# Designing a minibinder for a Halorussus DUF7344 domain

A tryptophan on one of the target's helices offers a broad aromatic surface, with small residues nearby and charged ones around the edge. The target is a DUF7344 domain-containing protein from Halorussus, and the binder is a 73-residue miniprotein. All structures and outcomes here are computed predictions, not measurements.

Target sequence: MTPRHSPESDGPERGRSAEVDATFAVLSAAERRHALYYLRERESATLDELATVVAGWLRAREDEAGVATPEDRERVRAELHHVHLPRLAAAGIVCYDLDSGEVTLRALPAFLDATIERSLATDRERGGGSRDAPGD

Starting binder: MAELAFLLETFRRIMSFDPLFFPDKSSLRRFVKSVLLFFLDNVRRFADASSEEAEEAAREAREIARRALRRAR

Here is the predicted structure of the unmutated complex.
Amino acid sequence: MTPRHSPESDGPERGRSAEVDATFAVLSAAERRHALYYLRERESATLDELATVVAGWLRAREDEAGVATPEDRERVRAELHHVHLPRLAAAGIVCYDLDSGEVTLRALPAFLDATIERSLATDRERGGGSRDAPGD
Amino acid sequence: MAELAFLLETFRRIMSFDPLFFPDKSSLRRFVKSVLLFFLDNVRRFADASSEEAEEAAREAREIARRALRRAR
Repeated sequence: MTPRHSPESDGPERGRSAEVDATFAVLSAAERRHALYYLRERESATLDELATVVAGWLRAREDEAGVATPEDRERVRAELHHVHLPRLAAAGIVCYDLDSGEVTLRALPAFLDATIERSLATDRERGGGSRDAPGD
Repeated sequence: MAELAFLLETFRRIMSFDPLFFPDKSSLRRFVKSVLLFFLDNVRRFADASSEEAEEAAREAREIARRALRRAR
């Protein structure tokens, strides 16, 4: 007789760890984080709106200078459509209507919401004061 | 025509962001310029079909962008 592995290996600790892992998997991509930051402010947006905002946002936050290009936007749009929005929808975080392109934020689990807020707060606290534009 | 109005409304929504969301004025300016350039690229695609409306939408978008940049100062 060969008994199964201990239930403790597959038990409730794995369930709680899986929820934590799922939260960080959701937030592990900058595109998903920035889409969620925008949707927390707006509640809904189209794929095209999200692509515009996210592409501009990611370029703006990088140390490398320059404005986002149309190619950047199309790349971000494709990634949102094929990868990121489906993952968020499967996690129950958004509704993504493929016919209209409308993305709507769902109620966020408390741990995920708190983690998003912490990440956003860190991003918003970077400047100790305003910087003036160059005098050119 | 309905598409141009929709694009402009979307642009207005994006430009109403909280300026303090960005870590510095340089990043904010890059964002505003990037979004404006995306919009103007779309307007150029409509210029062949409705150039008077396209020019008006471009003028309005530039004014909205200028206001957003002034808030950063």

Mutations always refer to the binder. Each candidate is built on the running best, initially the starting design, and compared with it.

## Along the binder's first and third helices

Is Ile14Phe with Phe22Tyr and Phe38Met a predicted gain in affinity? Ile14 rests on target Glu49, Thr52 and Val53, and Phe22 on target Trp57. Phe38 covers target Thr52, Ala55, Ala68, Thr69, Pro70 and Arg73.

No, predicted affinity falls sharply. Phe14 adds target Tyr38 and Tyr22 stays on Trp57, but Met38 loses Thr69 and Pro70, and binder Arg13 loses its salt bridge to Glu49. Extra bulk at 14 and thinner coverage at 38 may both contribute.

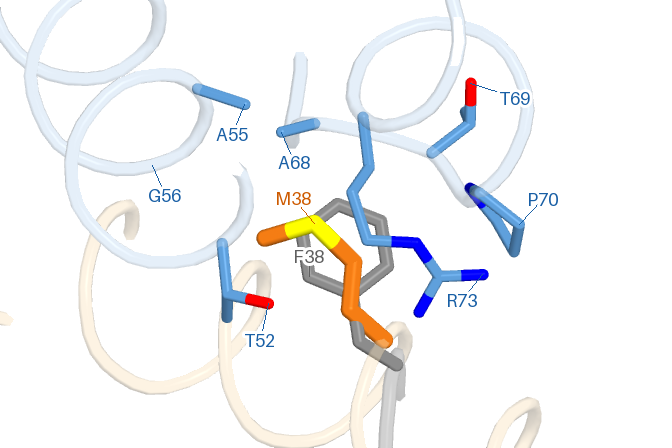
Phe38Met, with the old side chain gray, the new one orange, and target residues including Thr52, Ala68 and Arg73 blue. In every panel, a dashed line is a polar contact in that particular model; the discussion ignores those that don't recur across predictions.

Is a candidate with Ile14Tyr, Ser34Ala and Arg73Leu predicted to bind better or worse? Ile14 sits against target Val53 and its neighbours, Ser34 hydrogen-bonds to the backbone of target Ala68, and binder Arg73 has no lasting contact.

Much worse, by prediction. No reliable bound structure emerges, so crowding at 14 and a lost hydrogen bond at 34 are only guesses.

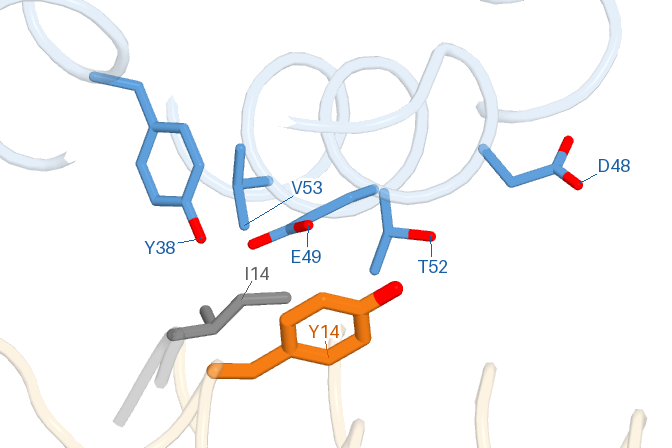
Ile14Tyr beside target Tyr38, Glu49, Thr52 and Val53.

Would Lys33Ala with Ser34Asp be a gain or a loss? Lys33 grazes target Val67, next to Ser34's bond with Ala68.

A large predicted loss, again without a dependable pose. One possible cause is that aspartate, like alanine, cannot donate a side-chain hydrogen bond to a backbone carbonyl.

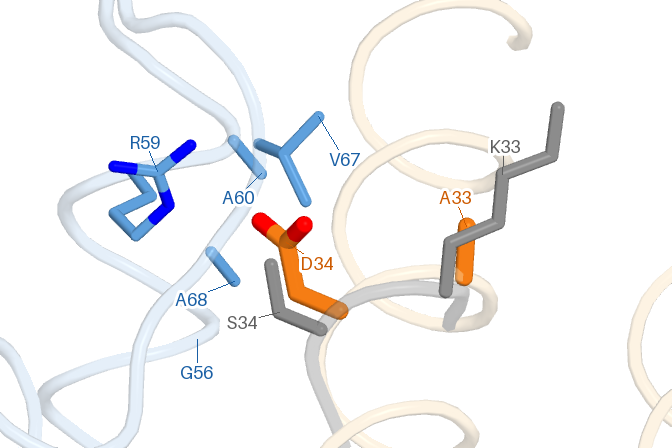
Ser34Asp and Lys33Ala near target Arg59, Val67 and Ala68.

Suppose Arg13Glu and Ile14Trp are introduced: what happens? Arg13 makes a backbone hydrogen bond to target Arg42 and a salt bridge to target Glu49, which Ile14 also touches.

Predicted binding weakens greatly. Glu13 pairs with Arg42 and Trp14 hydrogen-bonds to target Tyr38, but the Glu49 bridge goes, as does binder Ser16's bond to Arg42. The new contacts apparently fail to repay these losses.

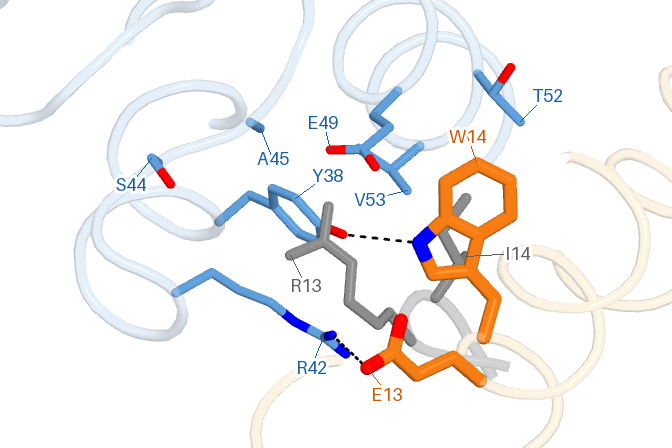
Ile14Trp and Arg13Glu among target Tyr38, Arg42, Glu49 and Val53.

True or false: Arg13Glu with Arg73Leu strengthens predicted binding. Arg13 pairs with target Glu49, while binder Arg73 has no steady partner.

False; predicted binding gets weaker. Glu13 keeps the backbone bond but puts negative charge near Glu49, and Leu73 stays unengaged, so repulsion is the likely cause. The milder drop suggests that Trp14 adds its own penalty in the previous candidate.

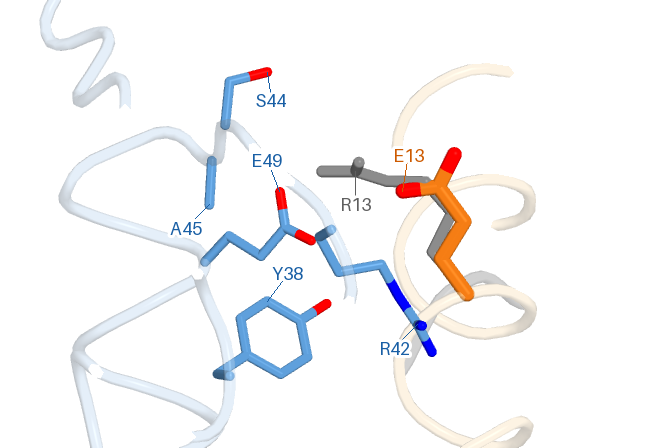
Arg13Glu near target Arg42 and Glu49.

## Around the binder's loops

Does Pro23Val with Val35Phe raise computed affinity? Loop residue Pro23 brushes target Arg61, Arg126 and Gly127, and Val35 meets target Thr52.

No, predicted affinity drops steeply, and the binder finds no convincing placement. A phenyl ring may be too large against Thr52, though the loop mutation could also matter.

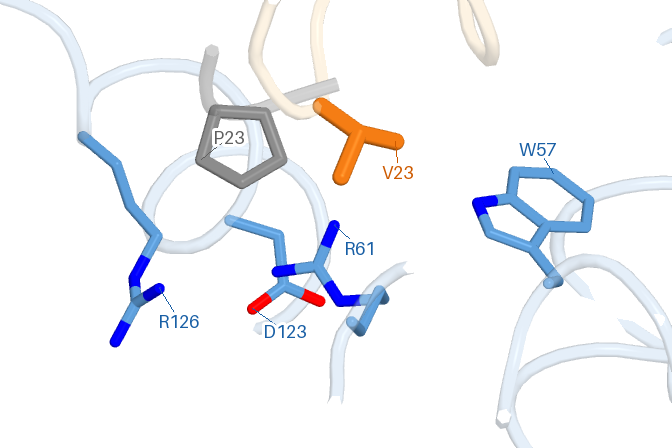
Pro23Val, laid onto the earlier design's pose, near target Trp57, Arg61 and Arg126.

Is a candidate with Phe17Glu and Lys25Asn better or worse? Phe17 only skims target Arg42, and Lys25 has no regular contact.

Far worse in the model. Glu17 gains a salt bridge to Arg42 and touches target Tyr38, while Asn25 stays free. These contacts do not explain the loss, although burying a charge in place of a ring could be costly.

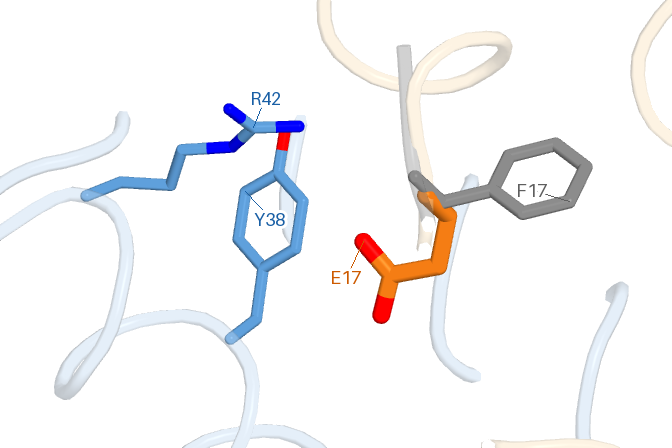
Phe17Glu beside target Tyr38 and Arg42.

Would Phe21Tyr with Asp24Ser help or hurt? Phe21 lies against target Trp57, Leu120 and Arg124, and Asp24 has no steady partner.

Neither; predicted binding is about the same, and the starting design remains the running best. Tyr21 trades Arg124 for target His34 and Tyr37, and Ser24 stays unengaged. There seems to be room for the hydroxyl, but little reward.

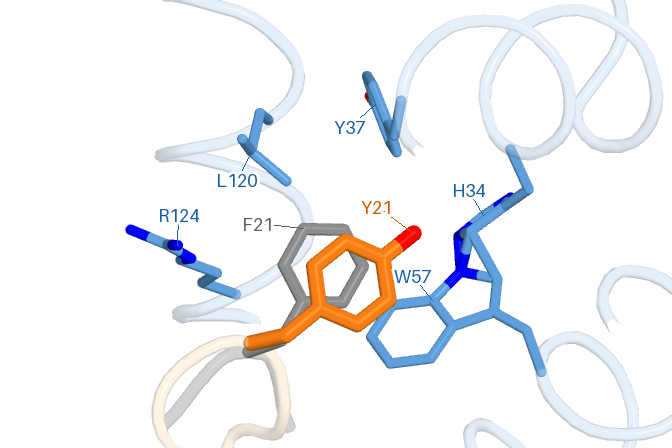
Phe21Tyr among target His34, Tyr37, Trp57, Leu120 and Arg124.

## The surface around target Thr52 and Val53

What if Ile14Phe is paired with Asp24Asn? Ile14 contacts target Glu49, Thr52 and Val53, while Asp24 holds nothing firmly.

Predicted binding weakens greatly. Phe14 keeps those partners and adds target Tyr38, and Asn24 just reaches target Gly127 and Gly128. Since 24 is peripheral, the ring is the likelier culprit: touching more residues need not mean fitting better.

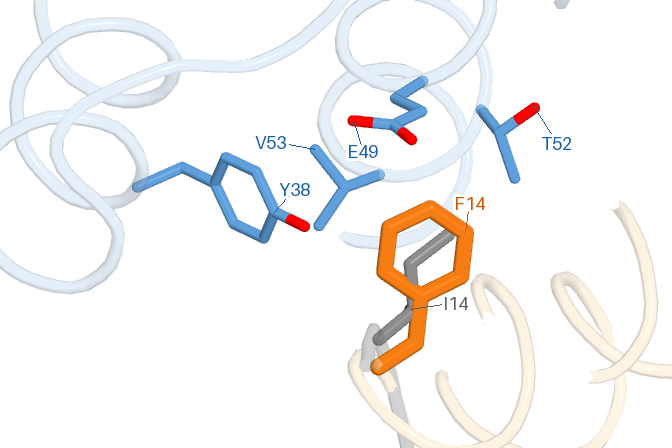
Ile14Phe against target Tyr38, Glu49, Thr52 and Val53.

True or false: Arg13Ala, Phe21Tyr and Phe38Asp together strengthen modelled binding. Arg13 bridges to target Glu49, Phe21 rests on target Trp57, Leu120 and Arg124, and Phe38 spans target Thr52, Ala55 and the Ala68 loop.

False; predicted binding is much weaker. Ala13 loses the bridge and Tyr21 keeps only Leu120. Asp38 hydrogen-bonds to Thr52 and pairs with target Arg73 but abandons Ala55 and the loop, probably a poor trade for nonpolar coverage.

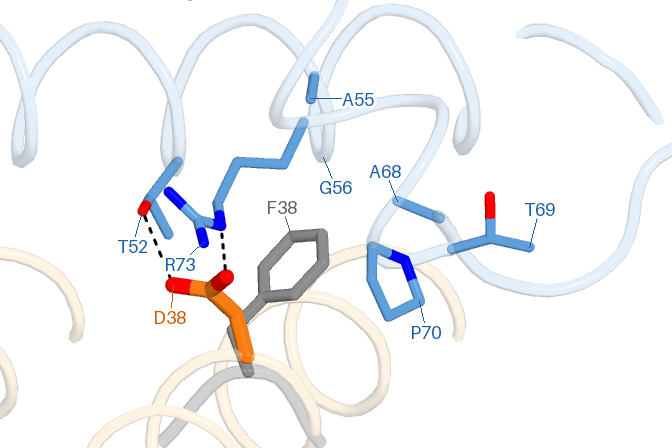
Phe38Asp near target Thr52, Ala55, Ala68 and Arg73.

Is Ile14Tyr with Pro23Trp a gain in computed affinity? Ile14 fits against target Glu49, Thr52 and Val53, and Pro23 lightly meets target Arg61, Arg126 and Gly127.

No, the model predicts a large reduction. Tyr14 keeps the same partners, and Trp23 leans on target Arg61, Arg124 and Gly127. The contacts offer no clear cause, but an aromatic at 14 again accompanies a steep drop.

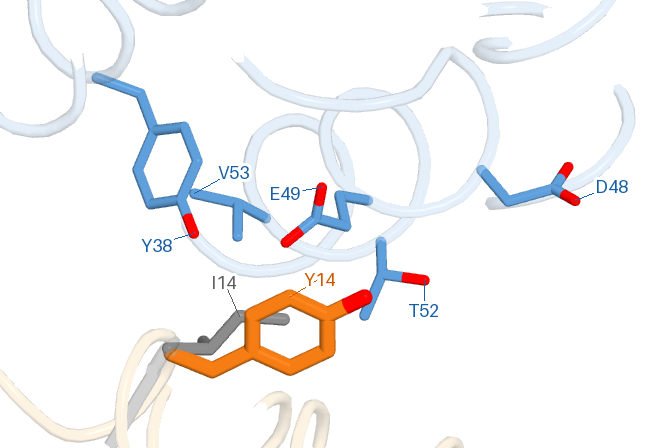
Ile14Tyr with target Tyr38, Glu49, Thr52 and Val53.

Would a candidate with Ile14Arg and Asp24Glu be expected to bind better or worse? Ile14 covers target Thr52 and Val53 beside Glu49, and Asp24 lacks a stable contact.

Predicted binding is far worse, with no trustworthy pose. Despite the nearby acid, a long charged side chain probably suits this spot less than a compact hydrophobic one.

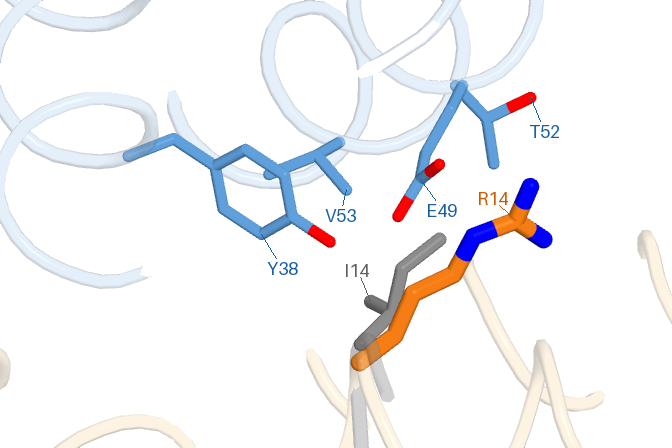
Ile14Arg near target Glu49, Thr52 and Val53.

Would Asp18Glu with Phe31Ile be a gain or a loss? Asp18 forms a salt bridge with target Arg124, and Phe31 lies across target Val53, Gly56 and Trp57.

A predicted loss. Glu18 drops the bridge, and Ile31 exchanges Val53 for target Ala60. Either could be responsible; a flat ring plausibly fits better over the space that glycine leaves open.

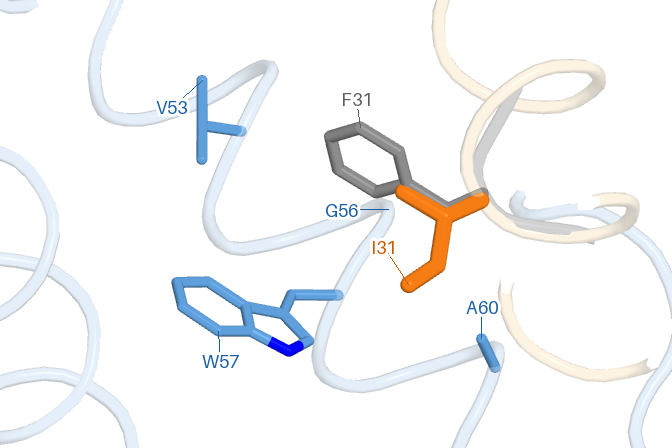
Phe31Ile over target Val53, Gly56, Trp57 and Ala60.

Suppose Asp24Gln and Phe38Tyr are introduced: how does predicted binding respond? Asp24 is unengaged, while Phe38 reaches from target Thr52 and Ala55 across the Ala68 loop to Arg73.

It is expected to weaken. Gln24 grazes target Arg131, and Tyr38 retains only Thr52 and Arg73. The hydroxyl may push the ring out of its niche.

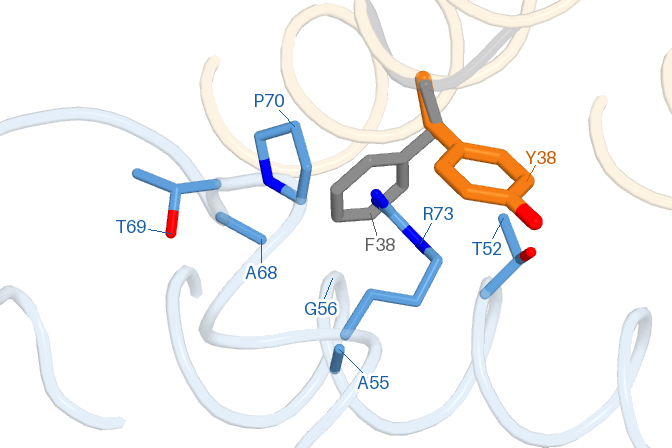
Phe38Tyr near target Thr52, Ala55, Ala68, Pro70 and Arg73.

## The flanks of target Trp57

True or false: Phe17Trp, Ser27Phe and Ser34Asn together strengthen modelled binding. Phe17 skims target Arg42, Ser27 touches target Ala60, and Ser34 bonds to the backbone of target Ala68.

True; predicted binding improves, and this candidate becomes the running best. Trp17 settles against target Tyr38, Glu41 and Val53, while Phe27 spreads over target Trp57, Ala60, Arg61 and Gly127. Asn34 bonds to the backbone of target Gly56 and touches Arg59 and Ala68. Filling underused space probably helps, though no single mutation can be credited.

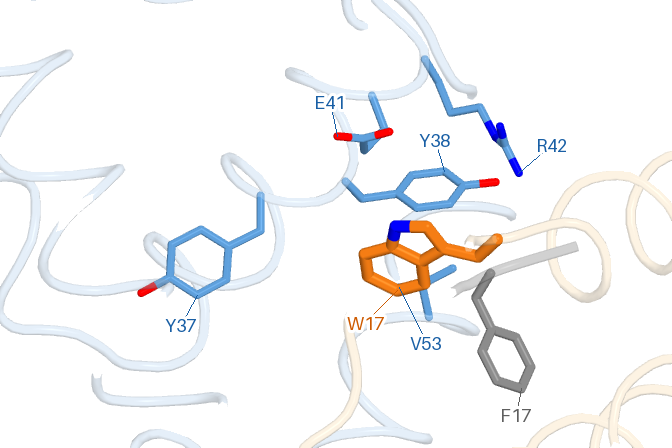
Phe17Trp among target Tyr37, Tyr38, Glu41, Arg42 and Val53.

On this new running best, does Pro23Leu with Asn42Gln raise computed affinity? Pro23 now touches target Trp57, Arg124 and Gly127, and binder Asn42 has no steady contact.

Yes, predicted affinity improves, and both mutations are kept. Leu23 rests on Trp57 and Arg124, and Gln42 brushes target Thr52 and Arg73. Binder Trp17 gains target Tyr37 and binder Asp18 gains a backbone bond to target Glu41, while binder Leu20 and Phe21 lose backbone bonds to Arg124. Removing the rigid proline may let this segment resettle, but the mutations are not tested separately.

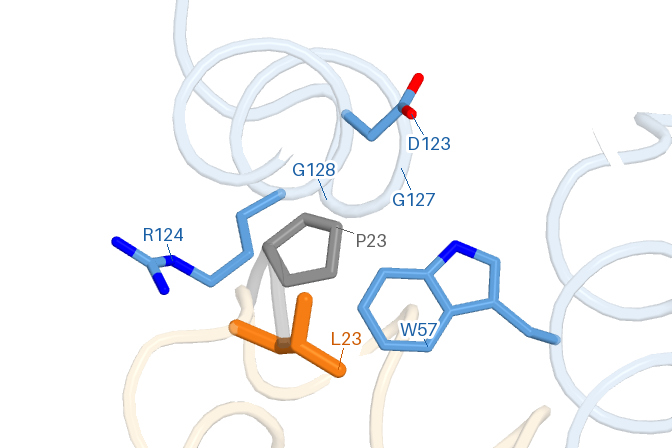
Pro23Leu beside target Trp57, Arg124 and Gly127.

## What this target wants

The best design overall carries Phe17Trp, Pro23Leu, Ser27Phe, Ser34Asn and Asn42Gln, and its predicted interface is confident.

Final binder: MAELAFLLETFRRIMSWDPLFFLDKSFLRRFVKNVLLFFLDQVRRFADASSEEAEEAAREAREIARRALRRAR

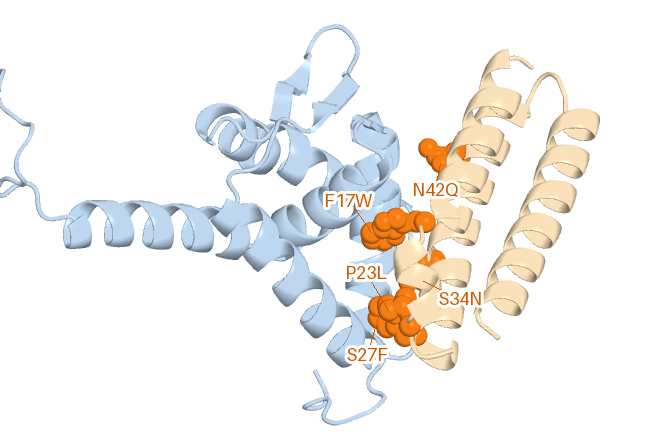
The final complex, with the target pale blue, the binder pale orange, and side chains that differ from the start as orange spheres.

The predictions favor a hydrophobic cluster around target Trp57, built from binder Trp17, Leu23, Phe27 and Phe31. They favor compact Ile14 and Val35 against target Thr52, and Phe38 over target Ala55 and the Ala68 loop. Among polar contacts, they favor a positive charge at binder position 13 facing target Glu49, and a neutral hydrogen-bond donor at 34.

They disfavor aromatics or arginine at 14, glutamate at 13 or 17, alanine or aspartate at 34, phenylalanine at 35, and methionine, aspartate or tyrosine at 38. Every candidate combines mutations, so these preferences are inferences, best supported where a pattern repeats, as at 14 and 38.